Substitutions in a nanobody designed against Gp14

The target is Gp14, with the sequence: MTDSDFSELAARVDAVGQTMLRLIGHLEEQGCVDGVRFSQALRRFGAARRQLPDPIQARGGEVVLQMVQMLDEARSRR

The starting nanobody, numbered sequentially rather than by an antibody scheme, is: EVQLVESGGGLVQPGGSLTLSCAASGFDVILNSMAWYRQAPGKKRELVAAILLFDIKLYMDSVKGRFTISRDNAKNSVYLQMNSLRAEDTAVYYCARLEDAGSDGGSWGQGTLVTVSS

Every structure and every effect on binding described here is a computer prediction, not a measurement.

The first trial makes the substitution L52N in the binder's CDR2 loop, and predicted affinity decreases sharply. Leu52 rests against Ala10 and Asp14 on a target helix, whereas the asparagine variant cannot be placed reliably on the target. Asparagine is close to leucine in size but polar, which suggests that this spot needs a nonpolar surface. Leu52 stays.

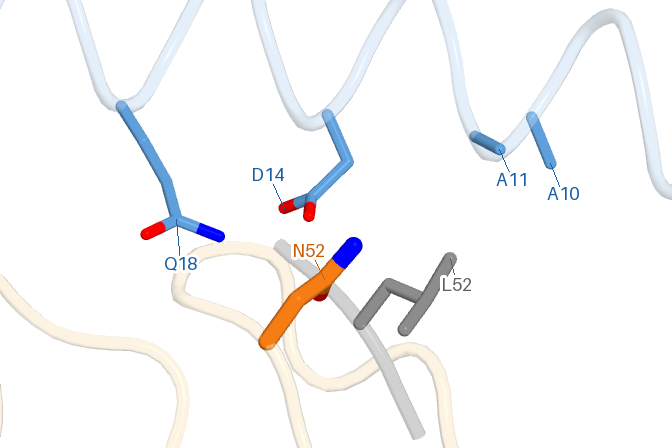
L52N beside target Ala10, Ala11, Asp14 and Gln18, with the old side chain in gray, the new one in orange and target residues in blue. Only one of the repeated predictions is pictured each time, with dashes for its possible hydrogen bonds; the discussion ignores those that don't recur across predictions.

Trial 2 tests L58D, also in CDR2, and the variant is expected to be a much weaker binder. Leu58 lies against target Phe6 and Ser7, and with aspartate there is no dependable model of the complex. A carboxylate is costly to remove from water, and the aromatic ring of Phe6 probably offers little in return.

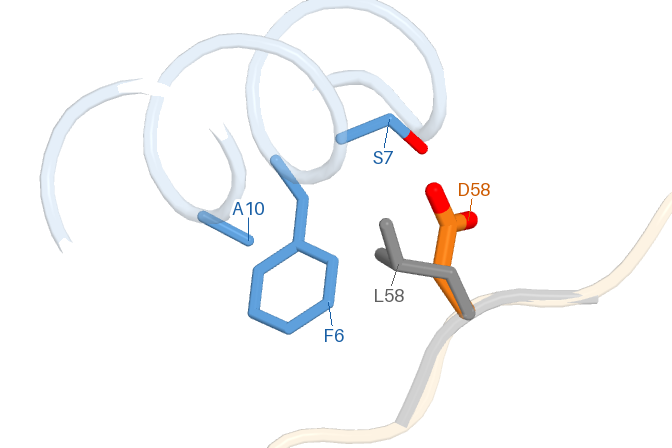
L58D, overlaid on the earlier design's pose, near target Phe6, Ser7 and Ala10.

In trial 3, L52G is predicted to be very harmful. Glycine removes the side chain that met target Ala10 and Asp14, and the binder's placement becomes uncertain. An empty space and a more flexible loop could both contribute. The starting sequence remains the best design so far.

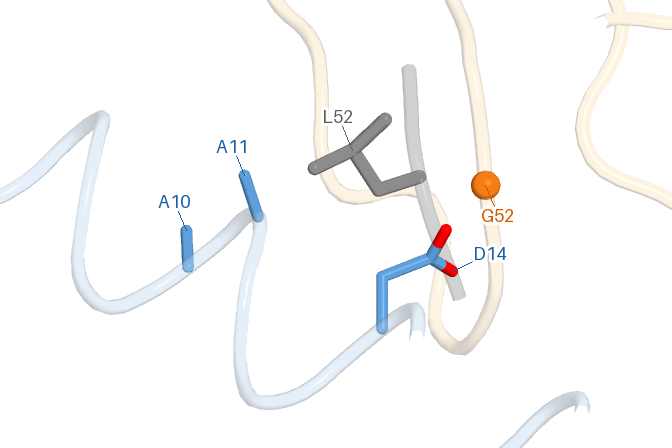
L52G with target Ala10, Ala11 and Asp14.

Trial 4 brings F54I to CDR2, and predicted affinity decreases. The binder's Phe54 occupies a largely hydrophobic patch formed by target Val13, Val63, Gln66, Met67 and Met70. The isoleucine variant yields no trustworthy arrangement to inspect, but its shorter, branched side chain probably cannot cover the patch as the ring does.

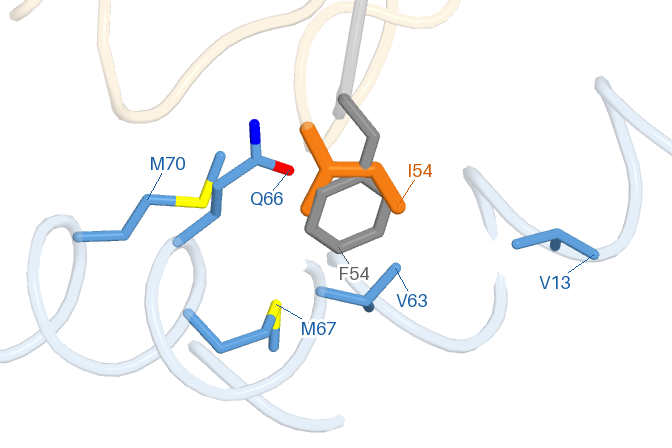
F54I among target Val13, Val63, Gln66, Met67 and Met70.

Trial 5 makes D28G in CDR1, and predicted affinity increases greatly. Asp28 lies against target Arg77 and forms a salt bridge with it, but also sits near the negative charge of target Glu73. Gly28 only grazes Arg77, giving up both the attraction and the repulsion. Relief from Glu73 may outweigh the salt bridge, or glycine may let the loop settle more comfortably. The Gly28 variant becomes the best design so far.

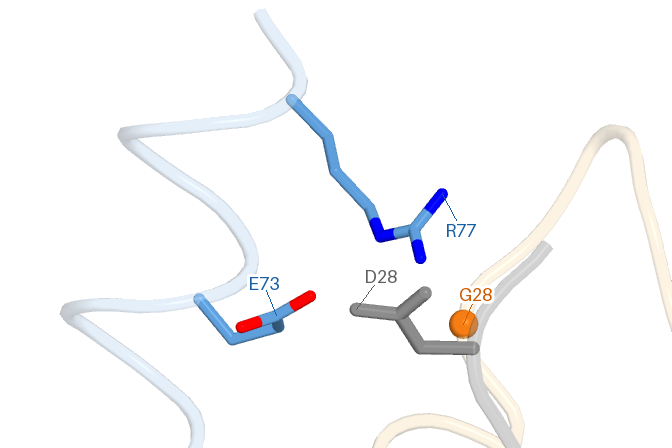
D28G beside target Glu73 and Arg77.

With L53Y in CDR2, trial 6 gives what is expected to be a weaker binder. Leu53 makes a backbone hydrogen bond to target Asp14 and contacts target Gly17, Gln18, Leu21 and Met70. Tyrosine keeps all of these and also presses against Asp14, so lost contacts do not explain the result. Its rigid ring and polar hydroxyl may fit this space less well than an aliphatic chain.

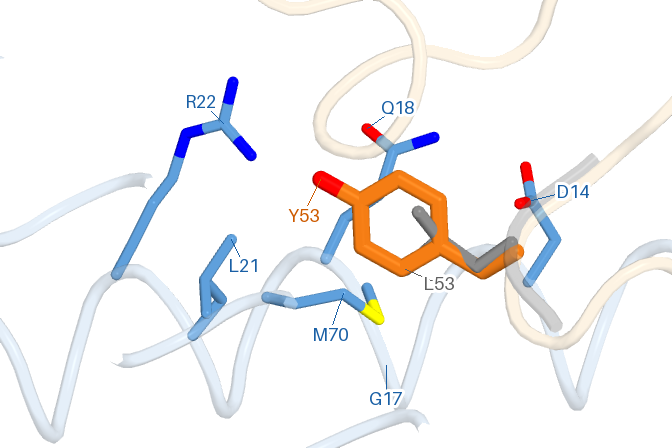
L53Y with target Asp14, Gly17, Gln18, Leu21, Arg22 and Met70.

The CDR1 substitution L31F, in trial 7, is predicted to be harmful. In the best design so far, Leu31 touches target Met70, Glu73 and Ala74. Phenylalanine retains these neighbors and reaches target Arg77 as well. The contacts give no clear cause, though the larger ring may be awkward to seat against the helix. Leu31 is retained.

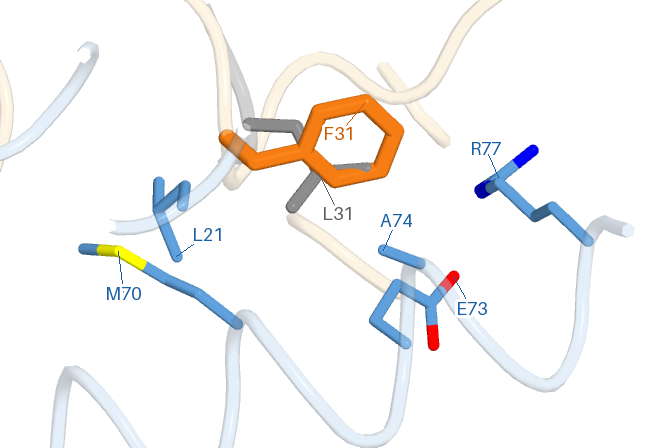
L31F near target Leu21, Met70, Glu73, Ala74 and Arg77.

Trial 8 tests L52K, and predicted affinity decreases. Lysine stays in contact with target Asp14, without forming a salt bridge, and loses target Ala10. Elsewhere, binder Asp55 gains a hydrogen bond to target Gln66, but binder Ser33 loses its hydrogen bond to Asp14 and binder Lys64 its salt bridge with target Asp3. Together with the asparagine and glycine results, this suggests that leucine's nonpolar bulk helps seat the surrounding interface.

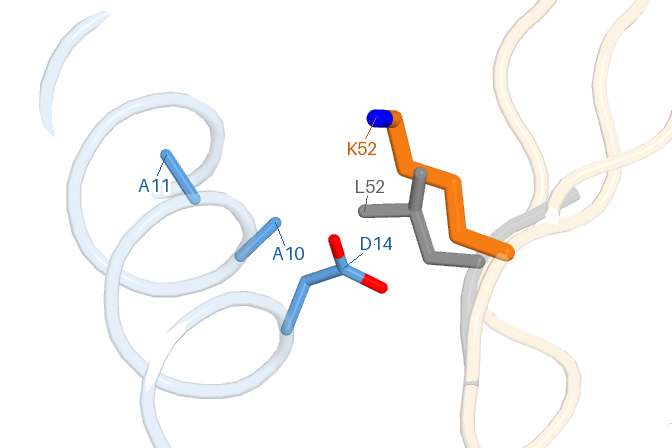
L52K beside target Ala10, Ala11 and Asp14.

In trial 9, the L53H variant is expected to be a far weaker binder. Leucine's contacts, from target Asp14 to Leu21 and across to Met70, give way to a complex too uncertain to interpret. Histidine, like tyrosine, puts a rigid ring with polar atoms into a site that appears to prefer a nonpolar chain.

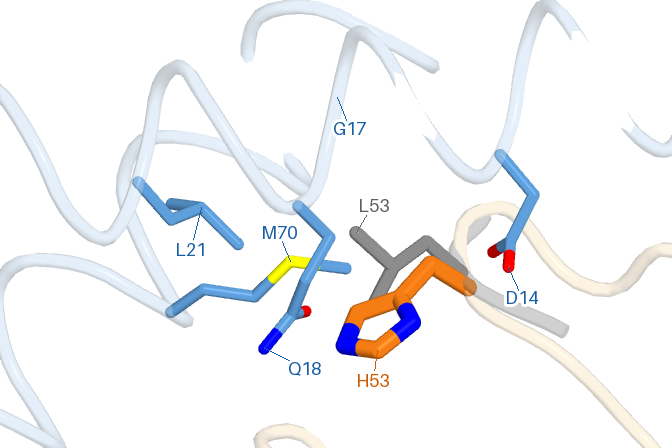
L53H with target Asp14, Gly17, Gln18, Leu21 and Met70.

Trial 10 makes S33A in CDR1, and predicted affinity decreases steeply. Ser33 forms hydrogen bonds to target Asp14 and Gln18, while the alanine variant has no well-defined position on the target. Because alanine differs from serine only in lacking the hydroxyl, hydrogen bonding by that group is the likely thing missed.

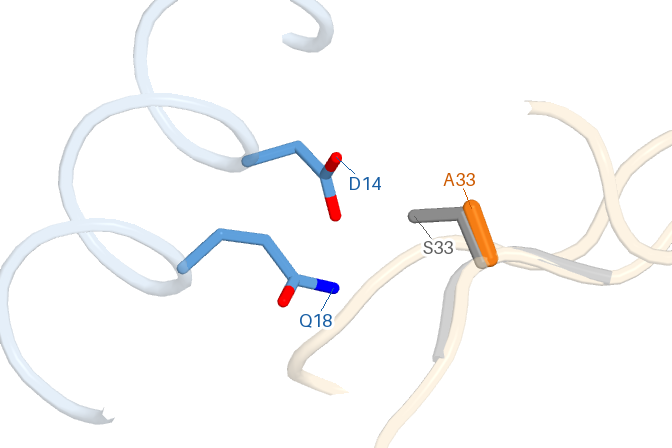
S33A beside target Asp14 and Gln18.

L53M, the substitution in trial 11, is predicted to be helpful. Methionine preserves the backbone hydrogen bond to target Asp14 and the contacts with target Gly17, Gln18, Leu21 and Met70, and it also leans on Asp14. Tyrosine gained that same contact and fared worse, so the benefit more plausibly comes from how a flexible, unbranched, nonpolar chain fits the space. Met53 joins Gly28 in the best design so far.

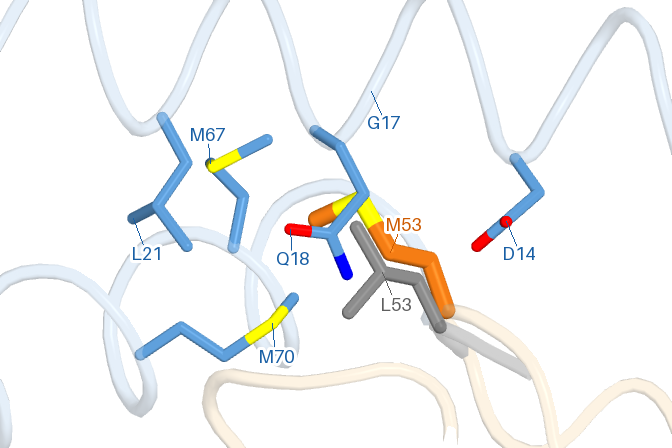
L53M among target Asp14, Gly17, Gln18, Leu21, Met67 and Met70.

Trial 12 introduces S33D, with a large decrease in predicted affinity. At this stage binder Ser33 is hydrogen bonded to target Asp14, and the aspartate variant cannot be positioned with any certainty. A carboxylate cannot donate that hydrogen bond and would probably repel Asp14. Both alanine and aspartate thus point to a need for a small, neutral donor.

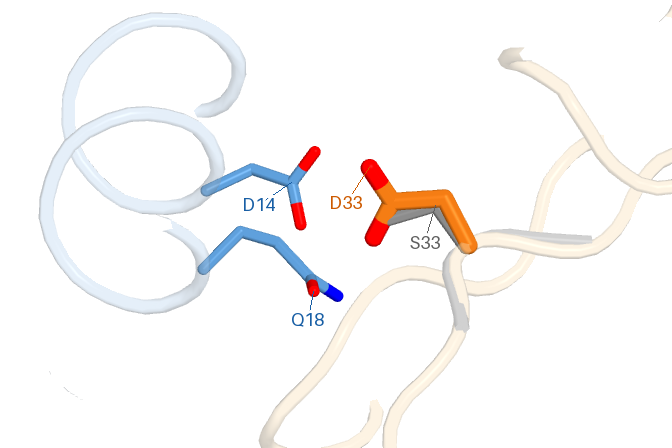
S33D, overlaid on the earlier design's pose, with target Asp14 and Gln18.

In trial 13, I56D in CDR2 is predicted to be strongly harmful. Ile56 contacts target Ala10 and Val13, whereas aspartate keeps only Ala10. The likely cost is a lost hydrophobic contact together with a charge placed against a nonpolar surface. Binder Asp61 also ceases to lie near the like charge of target Asp3, but any relief there does not compensate.

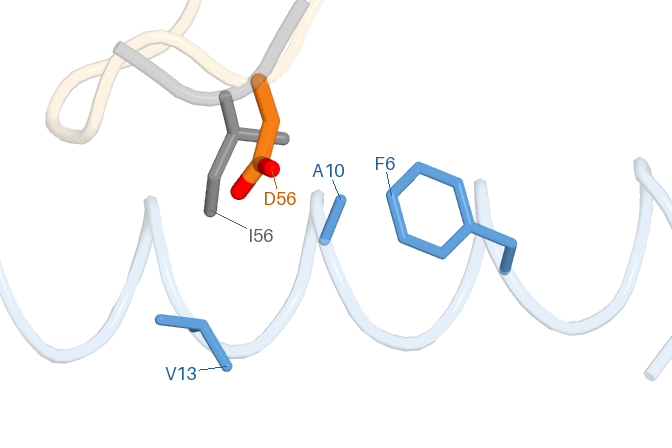
I56D near target Phe6, Ala10 and Val13.

Trial 14 tests M53K, and the result is expected to be a much weaker binder. Lysine keeps the backbone hydrogen bond and the contacts with target Asp14 and Gln18, adding a salt bridge to the former and a hydrogen bond to the latter. However, it leaves target Gly17, Leu21 and Met70. Filling that nonpolar region seems to matter more than the new polar bonds, which must compete with water. Met53 stays.

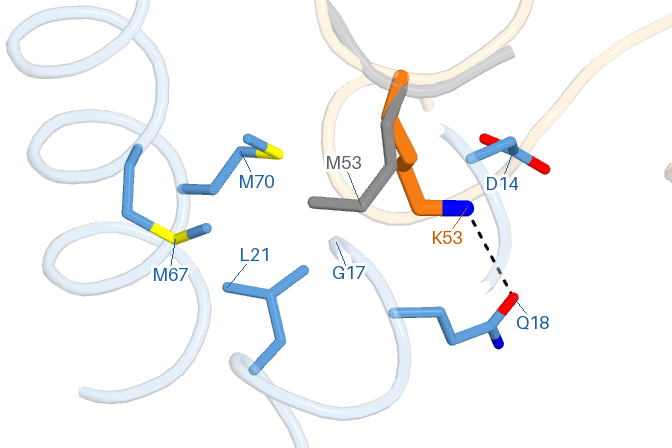
M53K with target Asp14, Gly17, Gln18, Leu21, Met67 and Met70.

Trial 15 makes E99D in CDR3, and predicted affinity increases. Glu99 forms a salt bridge with target Arg22, which the shorter aspartate scarcely reaches. The contacts do not explain the gain, although they suggest that this salt bridge is worth little overall. Asp99 is carried forward.

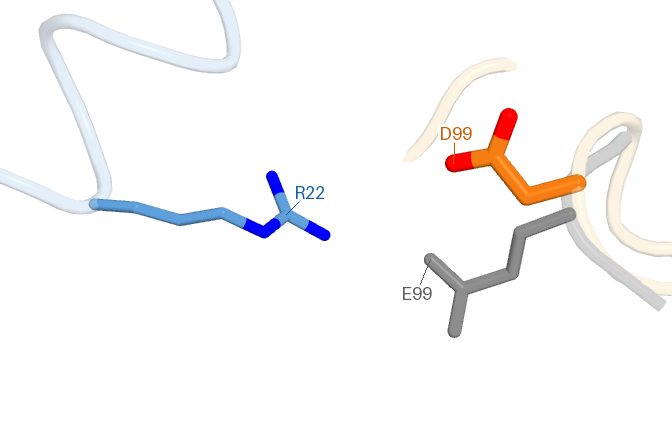
E99D beside target Arg22.

D99N follows in trial 16, and the variant is expected to be a stronger binder. Aspartate's marginal contact with target Arg22 gives way to an asparagine with no persistent target contact at all. Removing the charge at nearly constant size may affect the loop's shape or solvation, but no direct interaction accounts for the change. The best design so far now carries Gly28, Met53 and Asn99.

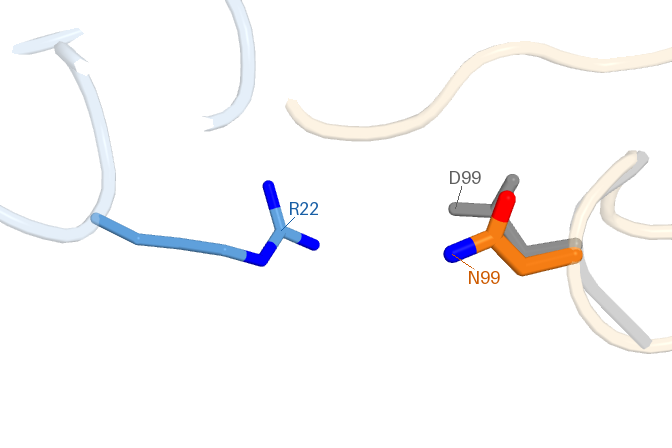
D99N beside target Arg22.

With F54M in trial 17, predicted affinity decreases markedly. Phe54 still spans target Val13, Val63, Gln66, Met67 and Met70, and the methionine variant has no reliable binding geometry. Neither isoleucine nor methionine stands in for it, so the patch appears to need a broad aromatic face as well as hydrophobicity.

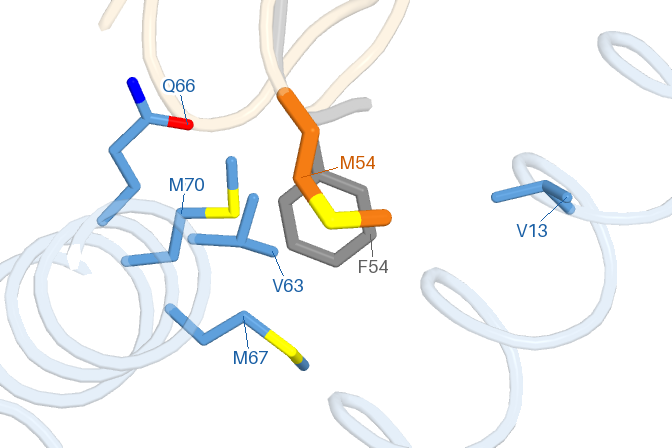
F54M among target Val13, Val63, Gln66, Met67 and Met70.

Trial 18 makes N32Q in CDR1, which is predicted to be harmless, leaving affinity about the same. Both amides only brush target Gln18 and Arg22, which may be why the extra length matters little. A contact that binder Met53 makes by this stage with target Met67 is lost without evident cost. The substitution is not kept.

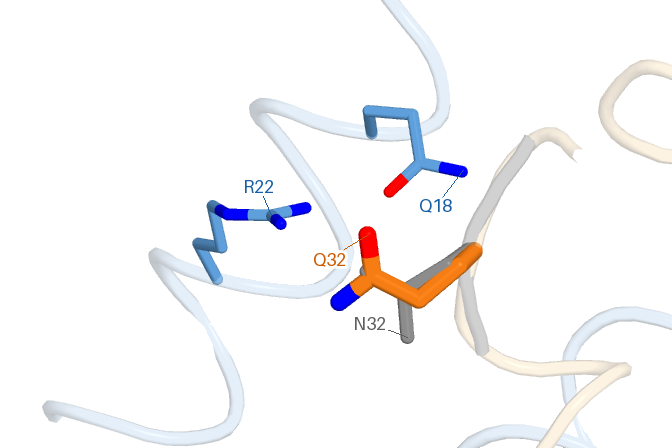
N32Q near target Gln18 and Arg22.

In trial 19, the CDR1 substitution F27W is predicted to be very harmful. Phe27 makes only glancing contact with target Arg77, while tryptophan settles against both Ala74 and Arg77. Meanwhile binder Ile30 loses target Gln69, binder Met53 loses target Met67, and binder Ile56 loses target Val13. The bulkier ring may gain its local contacts by shifting the binder away from others, and Phe27 remains.

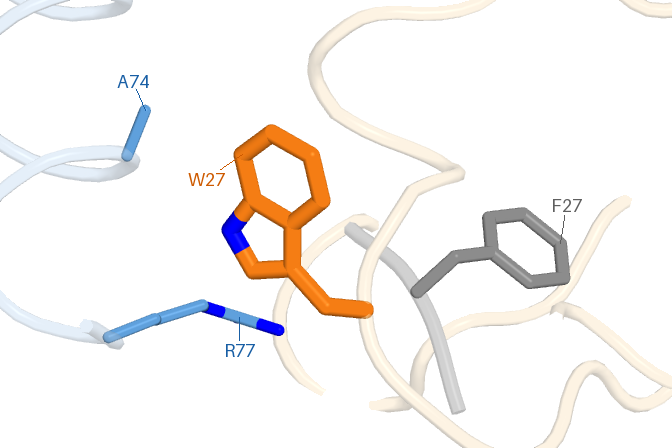
F27W beside target Ala74 and Arg77.

The best design overall carries D28G, L53M and E99N, and is expected to be a much stronger binder than the starting nanobody, with a confidently modelled interface. Its sequence is: EVQLVESGGGLVQPGGSLTLSCAASGFGVILNSMAWYRQAPGKKRELVAAILMFDIKLYMDSVKGRFTISRDNAKNSVYLQMNSLRAEDTAVYYCARLNDAGSDGGSWGQGTLVTVSS

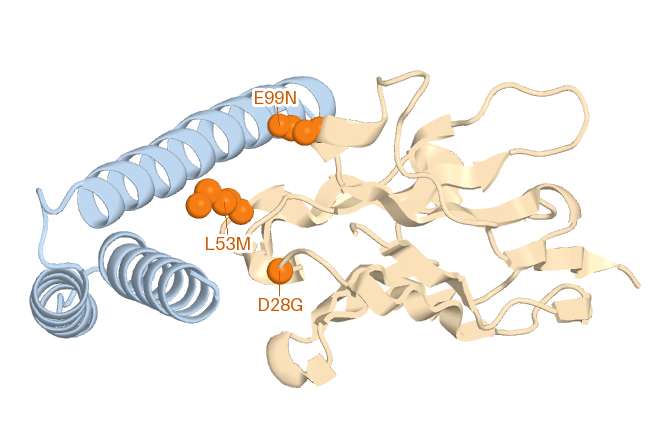
The final complex, with the target in pale blue, the binder in pale orange and the side chains that differ from the start as orange spheres.

Against Gp14, the predictions favor a binder whose CDR2 lays nonpolar side chains across the target helices. They prefer leucine at binder position 52 against target Ala10 and Asp14, flexible methionine at 53 reaching target Leu21 and Met70, and aromatic phenylalanine at 54 on the patch around target Val13 and Met67. Isoleucine at 56 and leucine at 58 extend this surface over target Val13 and Phe6. In CDR1, they favor serine at 33 to hydrogen bond with target Asp14, leucine at 31 beside target Met70 and Ala74, and glycine over aspartate at 28, near target Glu73. At position 99 in CDR3, neutral asparagine is preferred to either acid.

The predictions argue against putting charged or polar side chains at the nonpolar CDR2 positions, stripping the side chain from 52, replacing the hydroxyl at 33, adding a ring at 31 or 53, or enlarging the ring at 27. They also give little reason to pursue salt bridges for their own sake, since predicted affinity increases when those at binder positions 28 and 99 are given up and decreases when one is gained at 53 in place of nonpolar contact.